# Shaping a nanobody against a Trm112p-like protein

An arginine, long and positively charged, sits in a loop at the very start of our target, a Trm112p-like protein from green plants. Nearby helices carry leucine, methionine and phenylalanine side chains. Nothing here was made or tested: structures and binding outcomes alike are predictions.

Target: MRLLTHNMLACNIKGVTKGFPLGIEHTRLETKESELNADFLRHIFPKLDWKAFHEAAQSVGVNNIPDQVEPVMLDDDEFLRKFHHALLEVHLEEGALICPETGRRFPVTKGVPNMLLNEDEV

Starting nanobody: EVQLVESGGGLVQPGGSLRLSCVGSGRTIILYDMGWYRQAPGQEPEFLARIELEGTTEYADSVKGRFTISRDLAKSTVYLQMDYLKPEDTAVYYCNADTVELGSDAWGQGTQVTVSS

Here is the predicted structure of the unmutated complex.
């Protein structure tokens, strides 16, 4: 699971109002290289919750992401490389996503989070 | 959840061209690996082309050099440009949005392409 996917996920348990961002517990991380696409990164940037992304990056050991981004930084190749690496190249393979309100655990197995809710949670 | 609507199918002569469109709604397609498949009656679905979320493209050998996948992220649209069409290309064409990391797919309802004189 990449951090782009993490930025799209929330706890949808009935009555939860602060189910985003999910906490990350990791037992296995992998780096998988991919081609940098600057136009994609510039397009996705305004669609991300940057605070959530920055916190998620830190929780997986990526500490070189700034907590705020000025528009001019999207033209900086070094920033784009750091952004690309954190967003798309770091993979959570084993671990869990944690609801910040309830502590409900959503296991991640082979890079796939299980976000299914129990009957009493819907 | 993304909802997909294909368009641009129709009747075309052998050697002709068509451009299929797939519009995503409900969620932007930028978050997905996007693909095109086709199915002729009584056949298994055939993979044609994929554009990965970061922009890398892949083609089936059967269409390489004739078909081109592209996207317009601002319009939430994926295209399949089909050139040098043959009668064997007659099928229903489906757009797919793959949330690879969530193990689920979204599919359009399909658009008919008929290649005949």
């Amino acid at each position: 699971m990449r951090l782009l996917t993490h930025n799209m996920l929330a706890c949808n348990i009935k009555g939860v109002t602060k189910g985003f961002p999910l906490g990350i517990e990791h037992t296995r991380l992998e780096t998988k290289e991919s081609e940098l696409n600057a136009d994609f990164l510039r397009h996705i940037f305004p669609k991300l919750d940057w605070k959530a992304f920055h916190e998620a990056a830190q929780s997986v050991g990526v500490n070189n992401i700034p907590d705020q981004v000025e528009p001019v930084m999207l033209d900086d190749d070094e920033f784009l490389r750091k952004f690309h690496h954190a967003l798309l190249e770091v993979h959570l393979e084993e671990g869990a996503l944690i609801c910040p309100e309830t502590g409900r655990r959503f296991p991640v197995t082979k890079g796939v989070p299980n976000m299914l809710l129990n009957e009493d949670e819907v | 959840e993304v909802q997909l609507v294909e368009s641009g199918g129709g009747l075309v002569q052998p050697g002709g061209s068509l451009r299929l469109s797939c519009v995503g709604s409900g969620r932007t397609i930028i978050l997905y690996d996007m693909g095109w498949y086709r199915q002729a009656p009584g056949q298994e679905p055939e993979f044609l082309a994929r554009i990965e979320l970061e922009g890398t493209t892949e083609y089936a050998d059967s269409v390489k050099g004739r078909f081109t996948i592209s996207r317009d992220l601002a319009k939430s649209t994926v295209y399949l440009q089909m050139d040098y069409l043959k009668p064997e290309d007659t099928a229903v064409y489906y757009c797919n949005a793959d949330t690879v990391e969530l193990g689920s797919d979204a599919w359009g309802q399909g658009t008919q392409v008929t290649v005949s004189s």

Numbering runs sequentially along each chain, not by an antibody scheme. Each step mutates the nanobody's current lead and is compared with it. The first lead is the starting design, which has no reliably modelled placement on the target.

## The CDR loops

Step 1. What happens with L31H in CDR1, G55D in CDR2 and L102I in CDR3?

Result: The variant underperforms in silico. Two positions become more polar, but neither design settles on the target, so contacts offer no explanation.

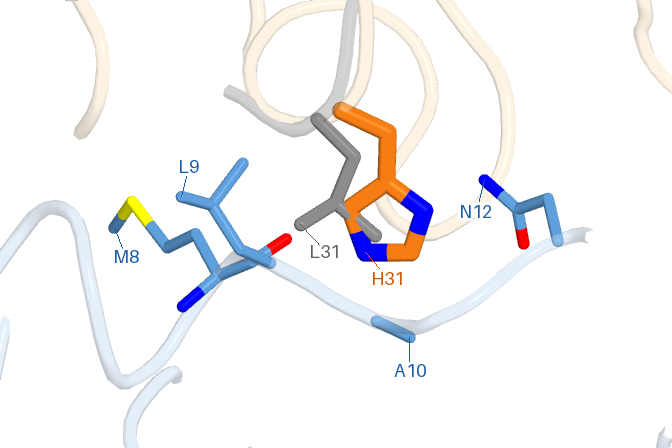
L31H near target M8, L9, A10 and N12, old binder overlaid on the new pose, with the old side chain gray, the new orange and target residues blue. Throughout, dashed lines are the polar contacts of just the one model drawn; the discussion ignores those that don't recur across predictions.

Step 2. How do E101S and L102A fare in CDR3?

Result: The predicted effect is negative. Both side chains shrink and a charge disappears, while the placement stays uncertain.

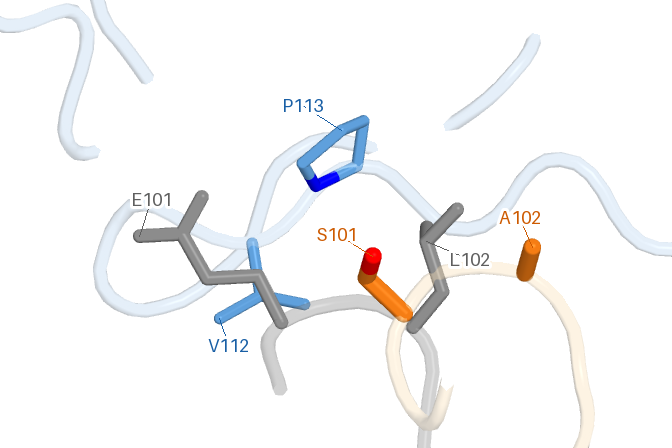
E101S and L102A near target V112 and P113, old binder overlaid on the new pose.

Step 3. What does E101D do alone?

Result: It outperforms the start by a wide margin in silico and becomes the current lead. A defined interface appears. D101 packs against target M1, R2 and T5, forms a salt bridge with R2, and hydrogen-bonds to T5 and the R2 backbone. Aspartate is one carbon shorter than glutamate, which probably places the same charge where these partners can all reach it.

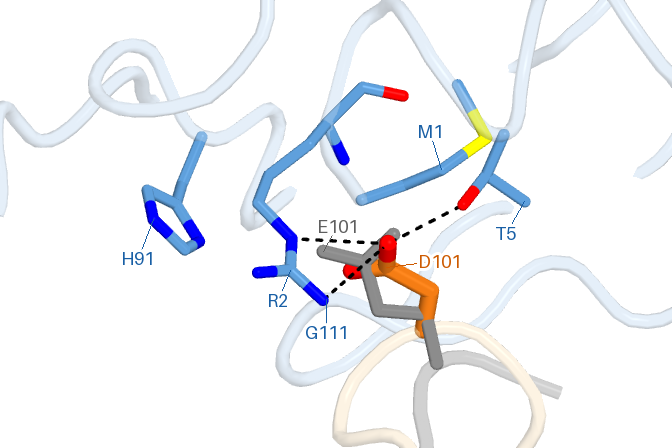
E101D with target M1, R2 and T5.

## The loops at the helical surface and the chain's start

Step 4. What follows from I30T in CDR1, G55T and G103R in CDR3?

Result: The predicted effect is strongly negative, and the placement becomes unreliable. I30 had rested against target F40 and I44, while the glycines only grazed target N37 and V112. A smaller, polar threonine may suit that greasy patch poorly, though replacing either glycine could also matter.

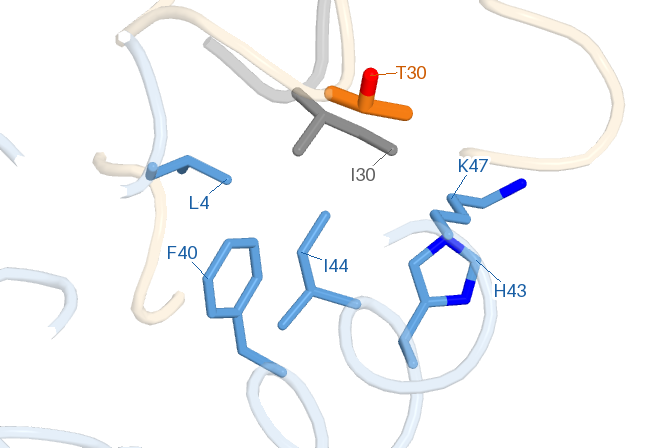
I30T near target F40 and I44, overlaid on the earlier pose.

Step 5. How does I30V fare with E54Q in CDR2?

Result: The pair underperforms sharply in silico, with no dependable pose. Valine offers target F40 and I44 one carbon less. E54 had bonded to target N37 through its backbone, which glutamine shares, so suspicion leans toward I30V.

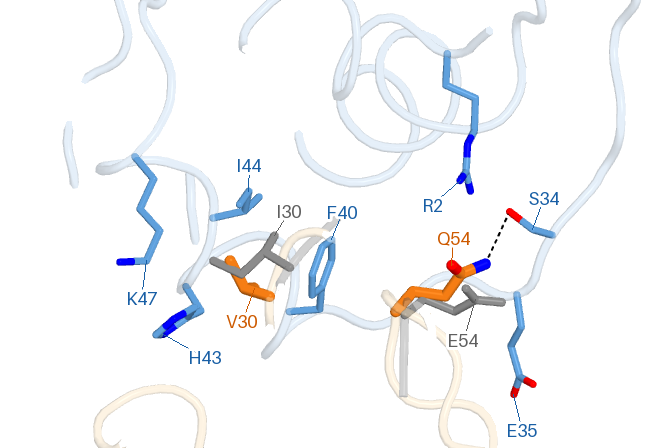
E54Q and I30V with target E35, F40 and I44.

Step 6. What about L53D in CDR2 with D101V?

Result: A large negative effect is predicted, and the docking turns uncertain. L53 had nestled against target L4, F40 and L88, hydrophobic surroundings for an aspartate. Valine cannot reproduce D101's salt bridge or side-chain hydrogen bonds. Either change could be responsible.

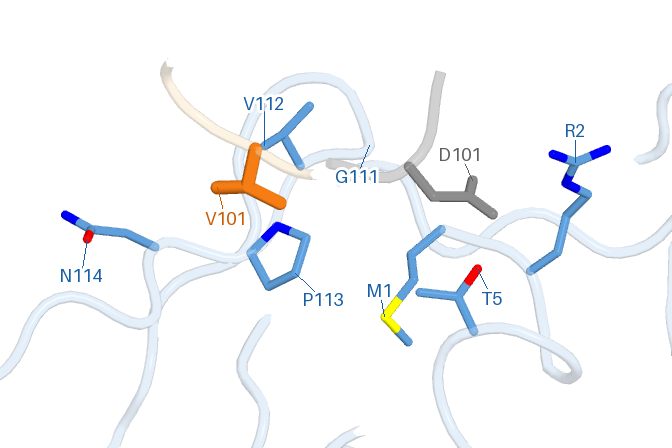
D101V near target M1, R2 and T5, overlaid on the earlier pose.

Step 7. Where do I30P, T56N in CDR2 and G103A lead?

Result: In silico, the trio underperforms heavily. P30 only brushes target H43, I44 and K47, and N56 loses threonine's hydrogen bond to target E35. A103 and L102 gain packing against target V112 and P113, respectively, apparently too little to compensate.

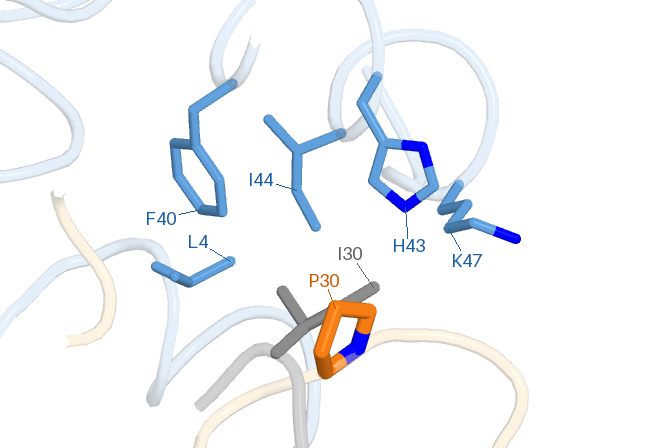
I30P with target F40, H43, I44 and K47.

Step 8. How do L53F and T56S behave together?

Result: Their predicted effect is steeply negative, leaving no trustworthy placement. Serine retains a hydroxyl that could reach target E35, so the likelier problem is a rigid ring crowding leucine's place among target L4, F40 and L88.

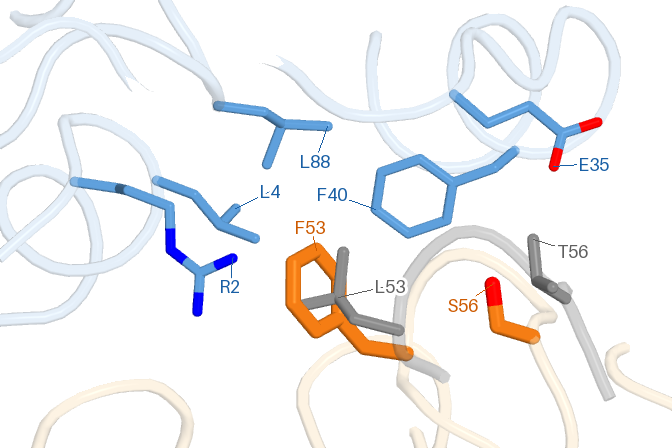
L53F and T56S with target L4, E35, F40 and L88.

Step 9. What comes of T99I and D101F in CDR3?

Result: This variant greatly underperforms in silico and has no settled pose. T99 had only skimmed target R2. Phenylalanine removes the carboxylate that engaged target R2 and T5, plausibly the greater loss.

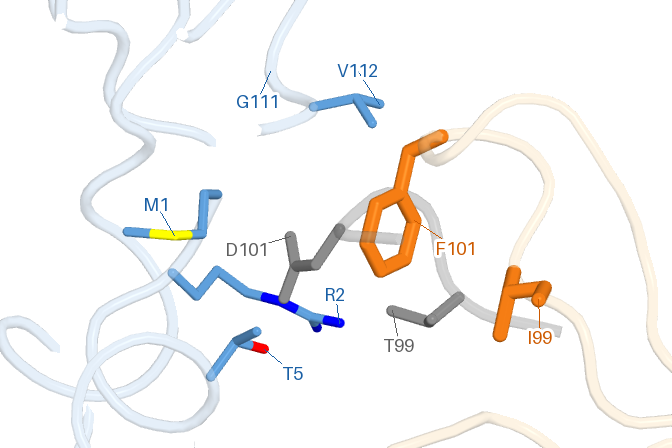
D101F and T99I near target R2 and T5, overlaid on the earlier pose.

Step 10. What does V100I do in CDR3?

Result: The predicted effect is negative. Valine lightly touched target R2, G111 and V112, whereas isoleucine packs against R2. The extra bulk may disturb the arginine that D101 engages, though the contacts do not establish this.

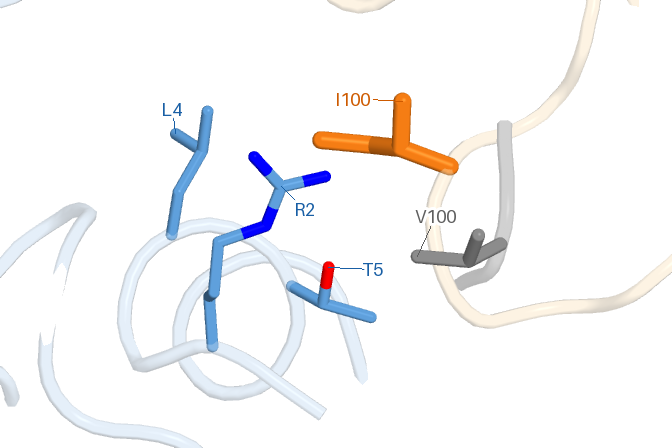
V100I with target R2, L4 and T5, old binder overlaid on the new pose.

Step 11. How does the combination I30V, D101E and L102P perform?

Result: It underperforms by a long way in silico, and the defined interface is gone. Restoring glutamate undoes step 3, which might suffice. Valine also trims the side chain facing target F40 and I44, and proline constrains the loop where L102 met target T5.

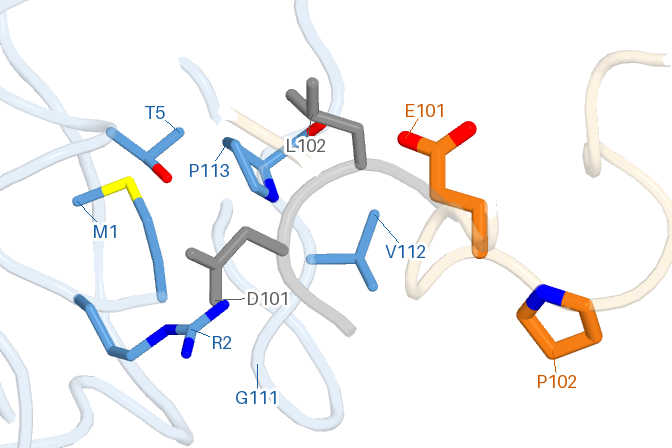
D101E and L102P near target R2, T5 and V112, overlaid on the earlier pose.

## The flanks of the interface

Step 12. What happens when T28L in CDR1 accompanies E54Q?

Result: The predicted effect is strongly positive, and both mutations enter the current lead. T28 had no consistent partner, but L28 packs against target M8, a natural hydrophobic match. Q54 keeps the backbone bond to target N37, adds hydrogen bonds to target H84 and the E35 backbone, and packs against target L88. Dropping a negative charge near E35 may help.

Elsewhere, binder R27 bonds to the target M8 backbone and binder L31 gains packing with target T5, while L53 loses its packing with target L4, and L102 with T5. Neither mutation is isolated, but E54Q's presence here strengthens the suspicion of I30V in step 5.

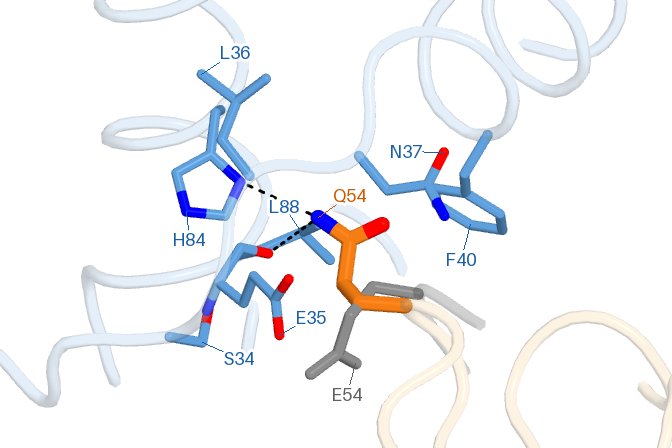
E54Q with target E35, N37, H84 and L88.

Step 13. How do L53I, T56S and D105T in CDR3 fare?

Result: Together they outperform the current lead in silico, and all are carried forward. I53 trades leucine's packing against target F40 for light touches on target R2, L4, F40 and L88. S56 preserves the hydrogen bond to target E35, and position 105 has no lasting contact either way.

Binder I30 gains packing with target M8 and L102 regains target T5, though Q54 loses its packing with target L88. The benefit may come from this resettling, but no single mutation can claim it.

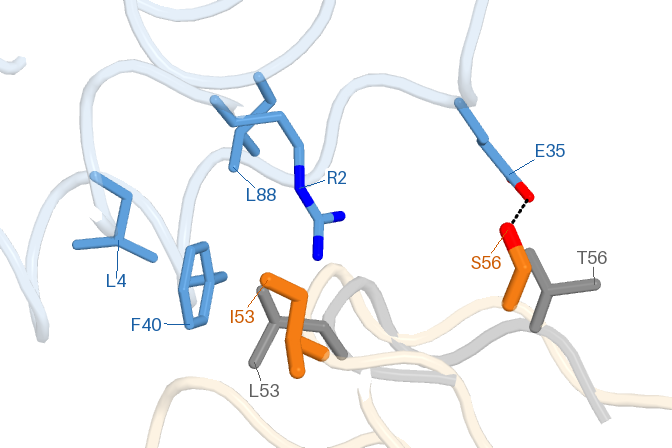
L53I and T56S with target R2, L4, E35, F40 and L88.

Step 14. What does V100G change?

Result: The predicted effect is neutral, so valine stays. Both residues merely graze target G111 and V112, suggesting that this side chain contributes little.

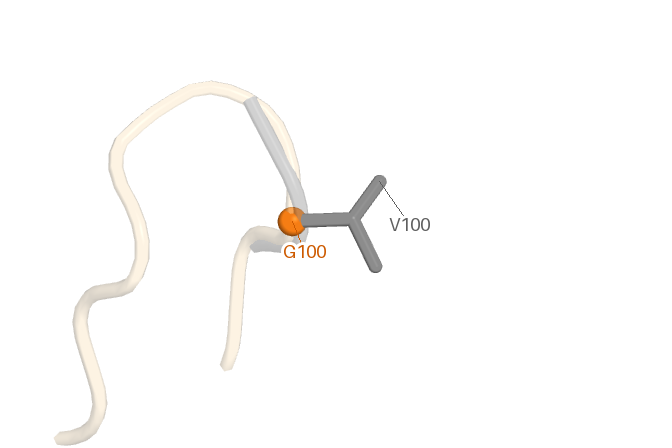
V100G, with no target residue close enough to draw.

## Around the target's phenylalanine

Step 15. What follows from I30S, I53F and L102W?

Result: The design underperforms severely in silico and adopts a different pose. S30 gives up packing against target M8, F40 and I44, only brushing M8 and L9. F53 moves to target M8, I44 and K47, and W102 leaves target T5 for F40 and H43. The rings find partners, but apparently in a poorer arrangement.

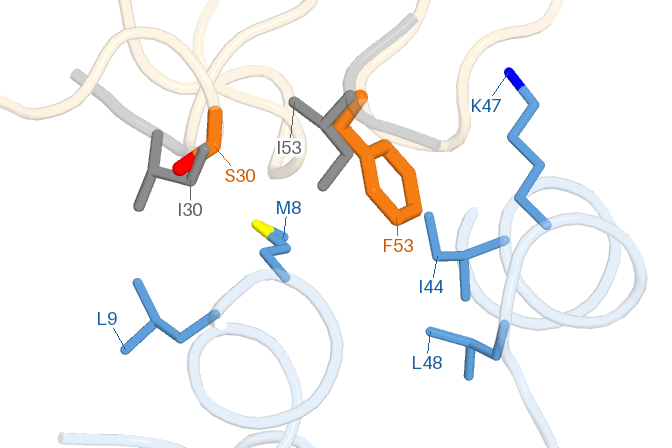
I53F and I30S with target M8, L9, I44 and K47, old binder overlaid on the new pose.

Step 16. How do I53E and L102V perform?

Result: The predicted effect is negative. E53 makes a salt bridge with target R2 and packs against target F40, while V102 loosens to glancing contacts with target T5, L9, V112 and P113. Binder R27 swaps its bond to the target M8 backbone for bonds to target N7 and packing against M8. Binder I30 loses its packing with target F40, and S56 its bond to target E35. The added salt bridge seems not to repay these losses.

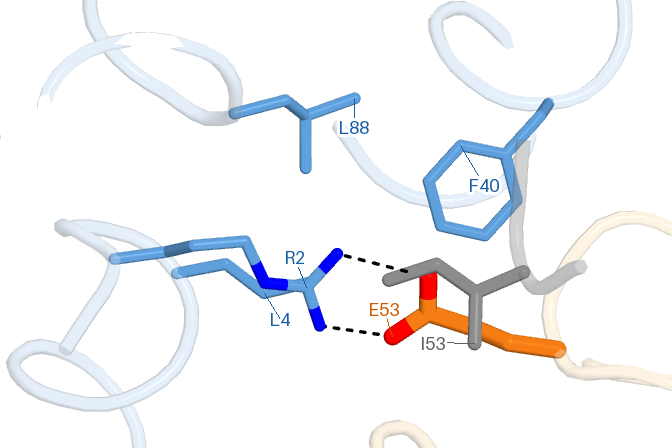
I53E with target R2, L4, F40 and L88.

## The whole interface

The best design is the lead from step 13, carrying T28L, L53I, E54Q, T56S, E101D and D105T. It far outperforms the start in silico, with a confidently modelled interface.

Final nanobody: EVQLVESGGGLVQPGGSLRLSCVGSGRLIILYDMGWYRQAPGQEPEFLARIEIQGSTEYADSVKGRFTISRDLAKSTVYLQMDYLKPEDTAVYYCNADTVDLGSTAWGQGTQVTVSS

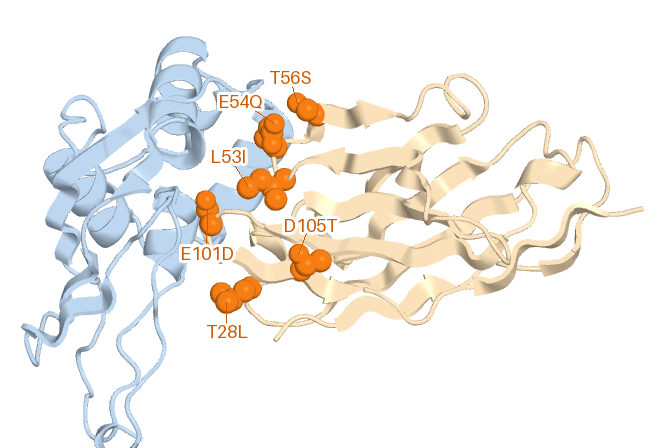
The final complex, target pale blue and binder pale orange, with side chains that differ from the start as orange spheres.

The predictions favor, above all, aspartate at binder position 101, engaging target M1, R2 and T5. Even the similarly charged glutamate fares much worse.

Around it, they favor aliphatic side chains: binder L28 against target M8, I30 against M8, F40 and I44, L31 against L4, T5 and M8, and L102 against T5. Framework L73 adds packing with target F40 and H43. Polar links complete the interface, from binder R27 to the target M8 backbone, from the Q54 backbone to target N37, and from the hydroxyl-bearing S56 to target E35.

The predictions discourage extra bulk at binder position 100. They also argue against smaller residues at 30, aromatic or acidic ones at 53, and uncharged ones at 101, although those mutations always came with others.